Mutations in a minibinder against a GCN5 family acetyltransferase

The target is a GCN5 family acetyltransferase from the Terrabacteria group, with the sequence: MAITVRLIARDELPQLLLLYSHLNPVDAPLPSDDVLQSLWDKILSDPRLYYIVADLSGQLVATCHLIIVPNLTRGARPYGIIENVVTHSDYRQMGIGTQVLHYALNLAWKQQCYKVMLLSGSKREETLRFYEQAGFQRGVKTGFIALPPEEFKSGSVDISPNK

The starting minibinder has the sequence: LLELFNIKPNMTGNDELAIMAAAMDYIRSRLGNNAAAQRAITAFPRAFQRFRRRFRRRRGATGRQFARDLRRFIRRFFRRHLQ

Every structure and every effect on binding described here comes from computation rather than experiment.

The first design combines M20L, N33D and T42D. In the starting binder, which is the initial template, Met20 of the first helix rests against the target's Tyr91 and Met94, the loop residue Asn33 has no lasting contact, and Thr42 of the second helix grazes Asp90. With these mutations in place, the target is predicted to be engaged better than by the template. Leu20 keeps both partners and adds Leu56, Asp33 stays clear, and Asp42 brushes Gln59 and Asp90. The binder's Gln38 also gains a hydrogen bond to Gln59. Fuller hydrophobic packing at position 20 is a plausible cause, though the mutations cannot be separated. This design becomes the template.

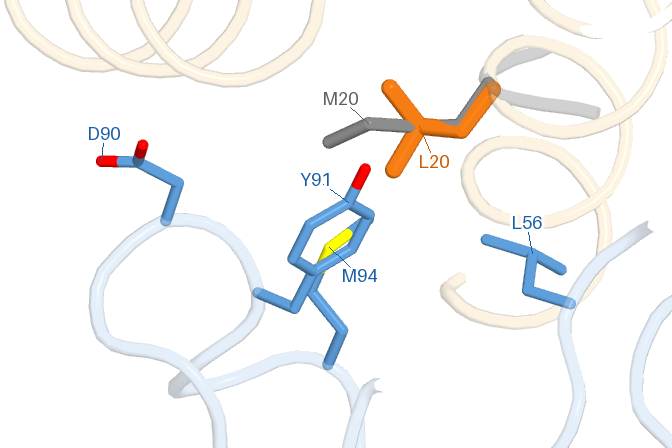
M20L beside the target's Leu56, Asp90, Tyr91 and Met94, with the old side chain gray, the new one orange and target residues blue. These views use one predicted model apiece and draw its polar contacts as dashes; only those that persist from model to model count as bonds in the text.

E16Q alters a first-helix glutamate that only skims the target's Met94. Should the binder carry E16Q, its predicted affinity will rise. Gln16 touches Met94 just as lightly, while the binder's Arg28 gains a hydrogen bond to Ser57. A neutral amide may sit more comfortably than a charge beside a nonpolar methionine, but the local contacts do not explain the gain. The mutation is carried forward.

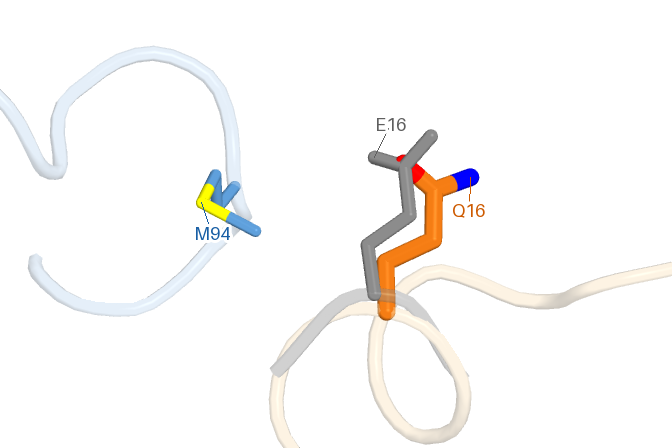
E16Q near the target's Met94.

L20F and M24A change neighbouring turns of the first helix, where Leu20 meets the target's Leu56, Tyr91 and Met94, and Met24 lies across Leu56, Ser57, Gln59 and Tyr91. The pair is expected to lower affinity greatly. No reliable binding mode emerges. Phenylalanine may crowd its site, while alanine would leave most of the methionine's space empty; either could be responsible.

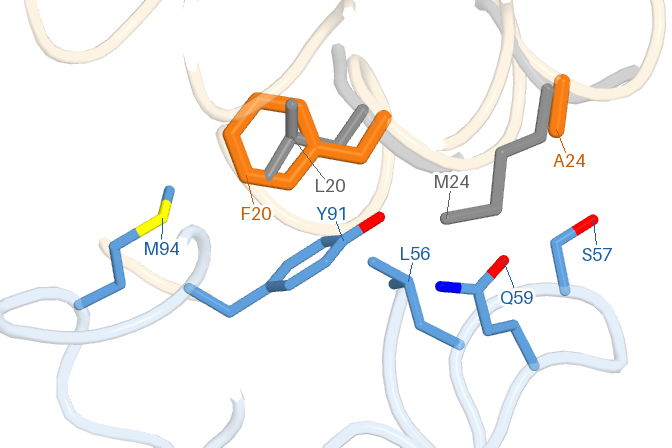
L20F and M24A, overlaid on the template's pose, with the target's Leu56, Ser57, Gln59, Tyr91 and Met94.

The next design pairs L17V with I41D. The binder's Leu17 nestles against the target's Ile3, Met94 and Ile96, while Ile41 lightly contacts Gln59 and Tyr91. With both mutations, the modelled binder appears to bind much less tightly. Val17 no longer reaches Ile3, and Asp41 makes no persistent contact. Met24 also loses Tyr91, and Arg28 a hydrogen bond to Ser57. Valine may be too short, although placing a charge at position 41 could matter as much.

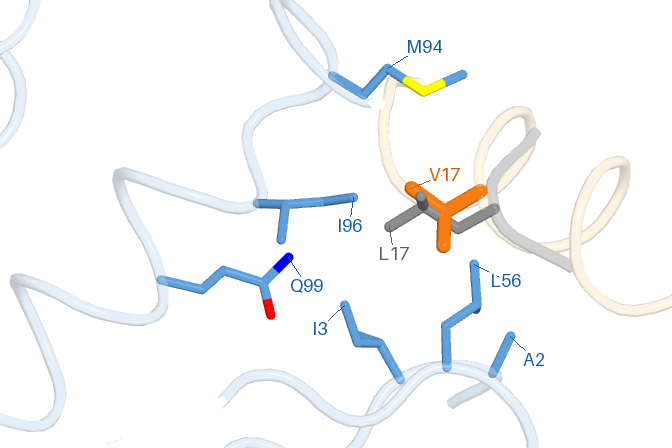
L17V among the target's Ile3, Leu56, Met94 and Ile96.

A18P and R46L affect one helix each. Ala18 grazes the target's Ala2, and Arg46 lies against Asp90, forming a salt bridge with it. Predicted binding by this variant trails that of the template by a wide margin. Its placement on the target is uncertain. Proline tends to disrupt a helix and leucine cannot pair with a carboxylate, so both mutations are suspect.

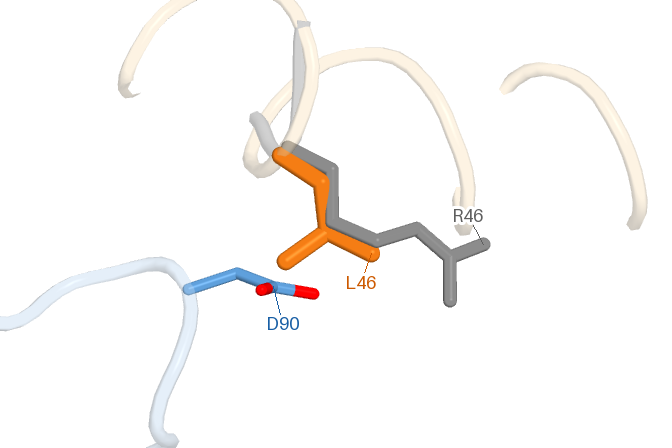
R46L, overlaid on the template's pose, beside the target's Asp90.

R28F replaces a first-helix arginine that forms hydrogen bonds to both the backbone and the side chain of the target's Ser57. With R28F in place, the target is predicted to be engaged far worse than by the template. The complex has no trustworthy arrangement, and here a single mutation is responsible. This polar loop probably favors a long hydrogen-bond donor, a role that a phenyl ring cannot fill.

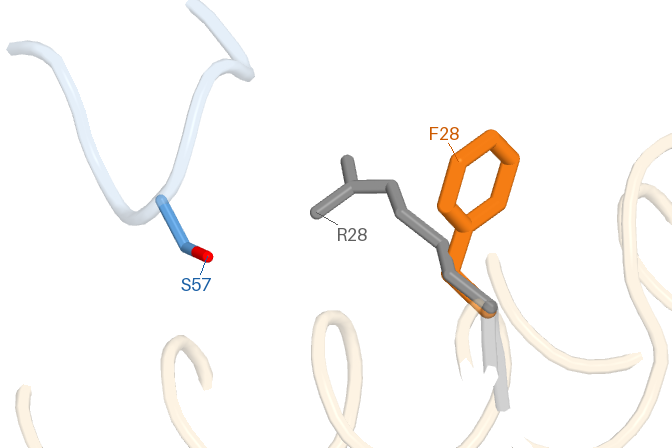
R28F, overlaid on the template's pose, beside the target's Ser57.

D42N and R52L both fall in the second helix. Asp42 brushes the target's Gln59 and Asp90, whereas Arg52 donates a hydrogen bond to the Gln93 backbone and leans on Met94. Should the binder carry both, its computed affinity will fall steeply. No dependable pose is found. Losing the backbone bond seems the likelier cause, since D42N is a conservative change at the periphery, but neither is tested alone.

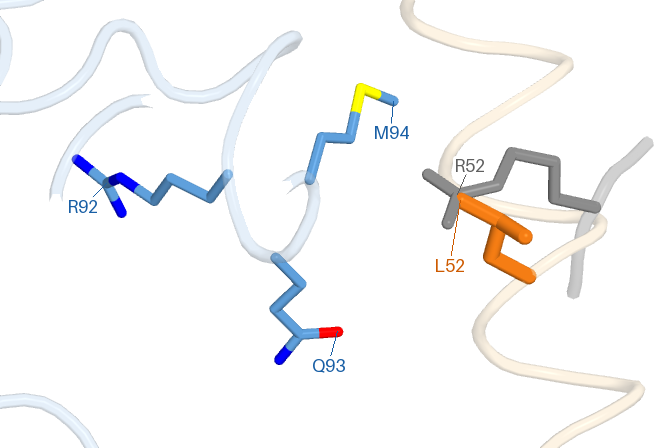
R52L near the target's Arg92, Gln93 and Met94.

R28Q comes together with Q49G. Arg28 holds the target's Ser57, and Gln49, in the second helix, rests on Asp90 while hydrogen bonding to the backbone of Asp90 and Arg92. These mutations are expected to lower affinity sharply. The binder cannot be placed with confidence. Glutamine is polar but may lack arginine's reach, and glycine both removes the bonding side chain and tends to loosen a helix.

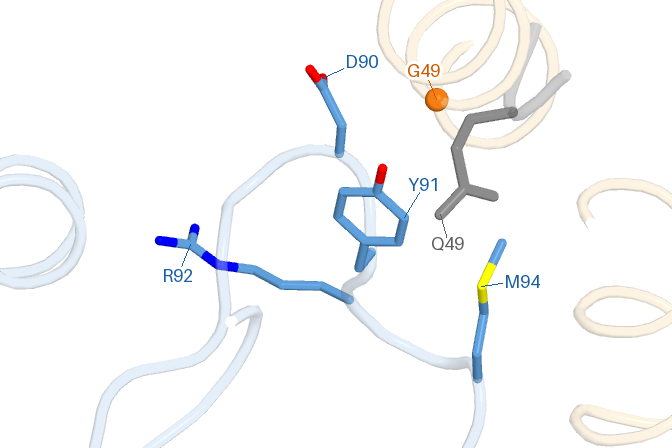
Q49G near the target's Asp90, Tyr91, Arg92 and Met94.

G13N and Q65S alter binder residues with no stable target contact, one in the first helix and one in a loop. With these mutations, the binder is predicted to bind more tightly. Asn13 now packs against the target's Met94, while Ser65 remains out of contact. Extending the interface around Met94 is the more evident explanation, though Ser65 may contribute indirectly. Both mutations enter the template.

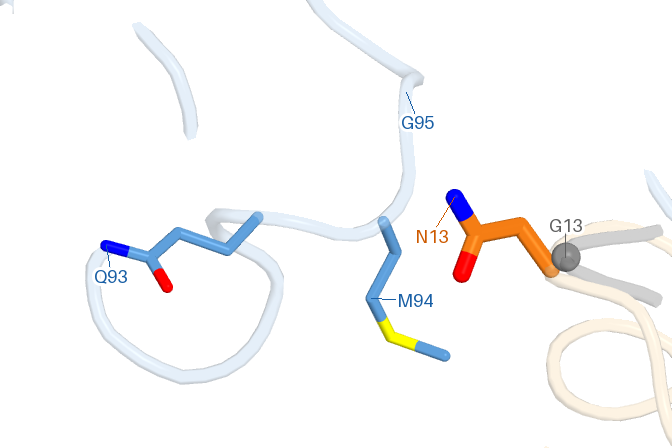
G13N near the target's Gln93, Met94 and Gly95.

In the design with A18T and R52H, the residues replaced are Ala18, which skims the target's Ala2, and Arg52, which bonds to the Gln93 backbone. Computed binding by this variant falls far behind that of the template. Thr18 still skims Ala2, but His52 holds no steady contact. Elsewhere, Leu20 parts from Leu56, Arg28 loses a hydrogen bond to Ser57, and Gln49 loses its bond to the Arg92 backbone. Histidine may be too short to anchor the second helix, although a contribution from Thr18 cannot be excluded.

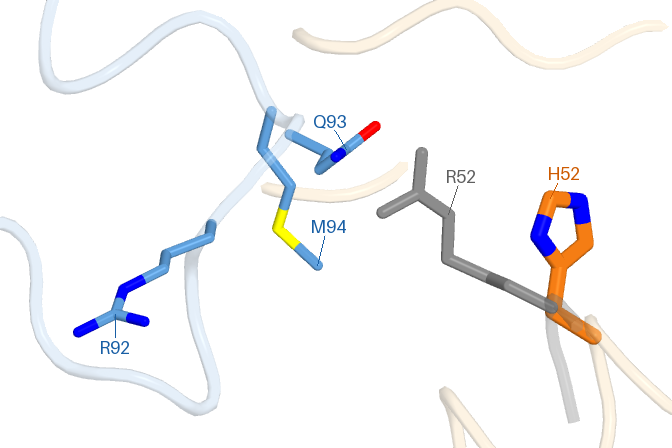
R52H near the target's Arg92, Gln93 and Met94.

N14M, L20V and R28A span the first helix. Asn14 lightly touches the target's Ala2 and Gln99, Leu20 sits against Leu56, Tyr91 and Met94, and Arg28 bonds to Ser57. With all three in place, modelled engagement of the target is much poorer. No convincing complex results. Valine would offer less nonpolar surface and alanine no side-chain hydrogen bonds, but the loss cannot be apportioned.

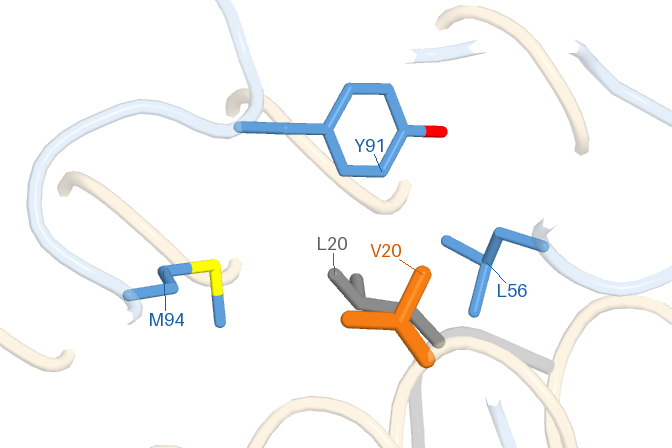
L20V among the target's Leu56, Tyr91 and Met94.

I41L and R46F modify the second helix, where Ile41 grazes the target's Gln59 and Tyr91 and Arg46 pairs with Asp90. Should the binder carry them, its predicted affinity will drop substantially. Leu41 drifts out of contact, and Phe46 lies against Asp90 without a salt bridge. The binder's Arg52 picks up Met94, but Ala21 loses Leu56, Pro45 loses Asp90, and Arg28 gives up a hydrogen bond to Ser57. Covering a carboxylate is probably no substitute for balancing its charge, though I41L may share the blame.

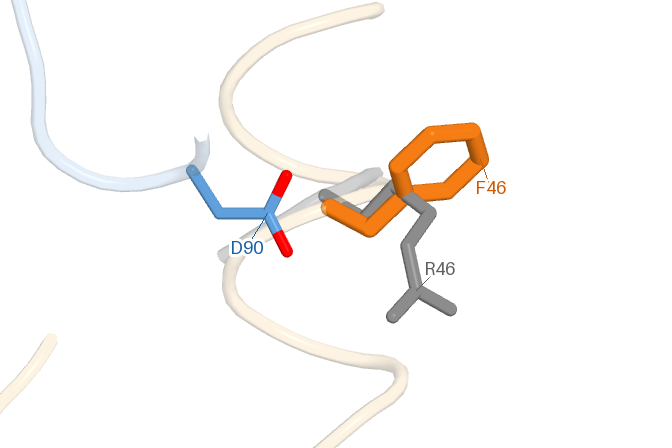
R46F beside the target's Asp90.

L17M exchanges the leucine lodged against the target's Ile3, Met94 and Ile96 for an unbranched hydrophobic residue. This mutation is expected to lower affinity considerably. Met17 retains Ile3 and Ile96 but not Met94, and further along the helix Ala21 loses Leu56 and Met24 loses Ser57. Hydrophobicity alone thus seems insufficient: the longer, more flexible chain may fit the site poorly and shift the helix.

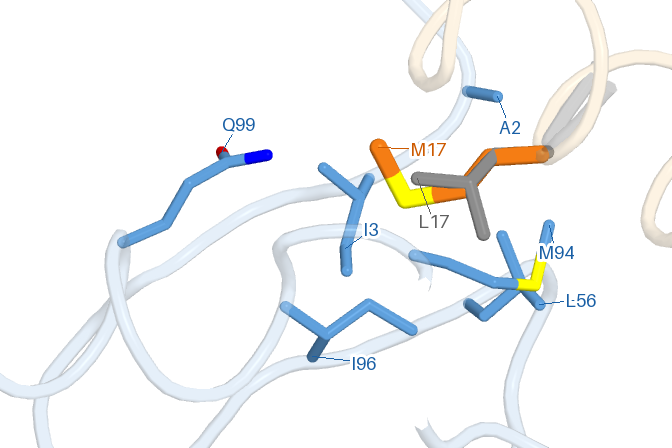
L17M among the target's Ile3, Leu56, Met94 and Ile96.

N14I, D25T and Q49I replace three polar residues. Asn14 brushes the target's Ala2 and Gln99, Asp25 hydrogen bonds to Ser57, and Gln49 bonds to the backbone of Asp90 and Arg92. With these mutations, the binder appears in the prediction to bind far less tightly. Its position on the target is unresolved. Isoleucine cannot reproduce the bonds of Gln49, and threonine may not reach Ser57, so both helices could be losing polar anchors.

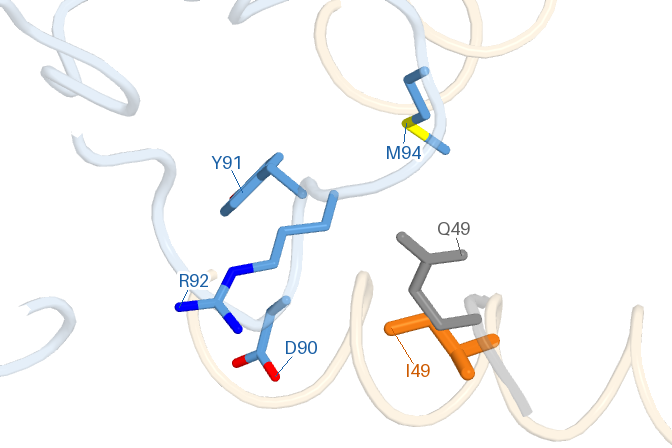
Q49I near the target's Asp90, Tyr91, Arg92 and Met94.

L17P again changes the leucine that contacts the target's Ile3, Met94 and Ile96. Predicted binding by this variant is far weaker than that of the template. No credible pose is obtained. Proline has less reach and lacks the backbone amide hydrogen used in a helix, so it probably impairs both the packing and the structure that supports it.

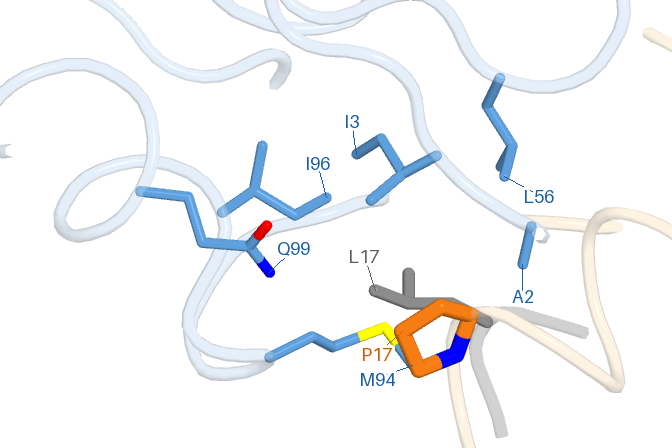
L17P, overlaid on the template's pose, among the target's Ile3, Leu56, Met94 and Ile96.

L17I places an isomer of leucine against the same target residues, Ile3, Met94 and Ile96. With L17I in place, the target is predicted to be engaged about as well as by the template. Ile17 keeps all three partners, although Asp25 and Arg28 each lose a hydrogen bond to Ser57. Set beside valine, methionine and proline, this suggests that the site prefers a branched chain of leucine's size. The template retains Leu17.

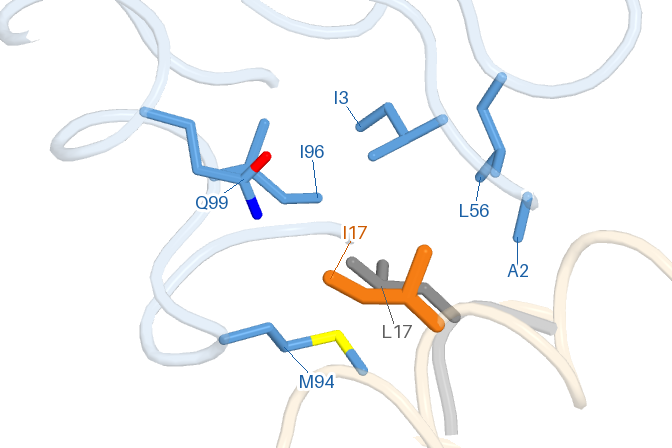
L17I among the target's Ile3, Leu56, Met94 and Ile96.

L20R, A21L and R28Y lie along the first helix. Leu20 contacts the target's Leu56, Tyr91 and Met94, Ala21 sits against Leu56, and Arg28 bonds to Ser57. Should the binder carry all three, its modelled affinity will fall heavily. The binding mode is left undefined. Arg20 would put a charge into a hydrophobic patch, Leu21 may be too bulky, and Tyr28 is unlikely to mimic arginine's bonds; any of these could suffice.

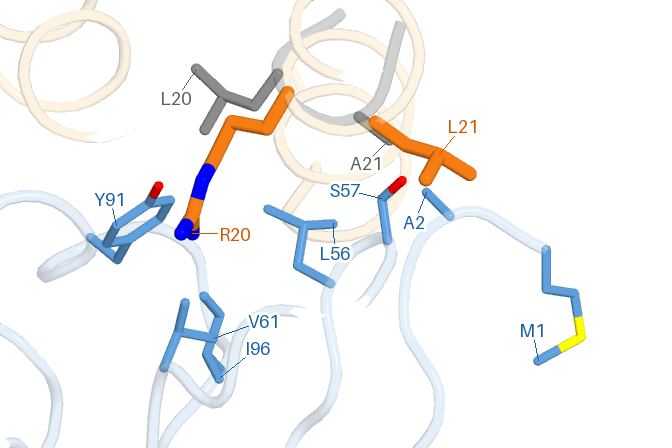
L20R and A21L, overlaid on the template's pose, near the target's Ala2, Leu56, Ser57, Tyr91 and Ile96.

A21L is also combined with R46A and R52P. In the template, Ala21 rests on the target's Leu56, Arg46 pairs with Asp90, and Arg52 bonds to the Gln93 backbone. The combination is expected to lower affinity severely. No well-supported complex is produced. Two polar anchors are removed and a proline enters the second helix, so the result says little about Leu21 itself.

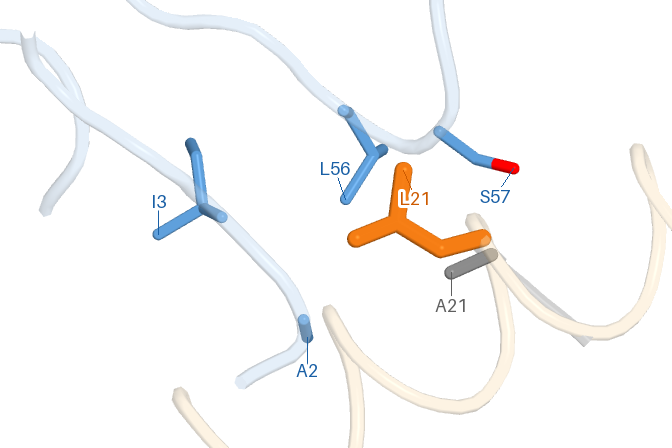
A21L, overlaid on the template's pose, near the target's Ala2, Ile3, Leu56 and Ser57.

The best design overall is therefore the template carrying G13N, E16Q, M20L, N33D, T42D and Q65S. It has a confidently modelled interface and is predicted to bind far better than the starting design.

Its sequence is: LLELFNIKPNMTNNDQLAILAAAMDYIRSRLGDNAAAQRAIDAFPRAFQRFRRRFRRRRGATGRSFARDLRRFIRRFFRRHLQ

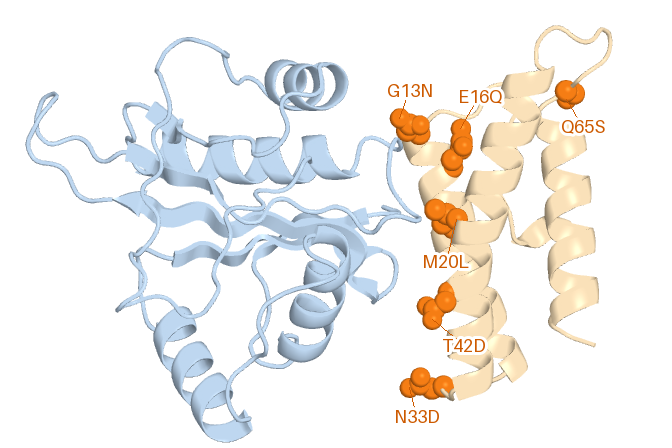
The final complex, with the target pale blue, the binder pale orange and the side chains that differ from the start as orange spheres.

Against this target, the predictions favor a closely fitted hydrophobic face on the binder's first helix, covering the target's Ile3, Leu56, Tyr91, Met94 and Ile96. Position 17 calls for leucine or isoleucine. The best design adds leucine at 20, a small alanine at 21 and a long methionine at 24, with neutral amides at 13 and 16 bordering Met94.

Around this face, the predictions favor polar side chains that reach the target's loops: Asp25 and Arg28 for Ser57, Arg46 for the charge of Asp90, and Gln49 and Arg52 for the backbone at Asp90, Arg92 and Gln93. The binder's Pro45 also packs against Asp90 and Tyr91. The clearest substitutions to avoid are methionine or proline at 17 and phenylalanine at 28, each tested alone. The combined mutations argue, less directly, against resizing or charging the hydrophobic residues, introducing further prolines into the helices, and exchanging the polar anchors for shorter or nonpolar side chains.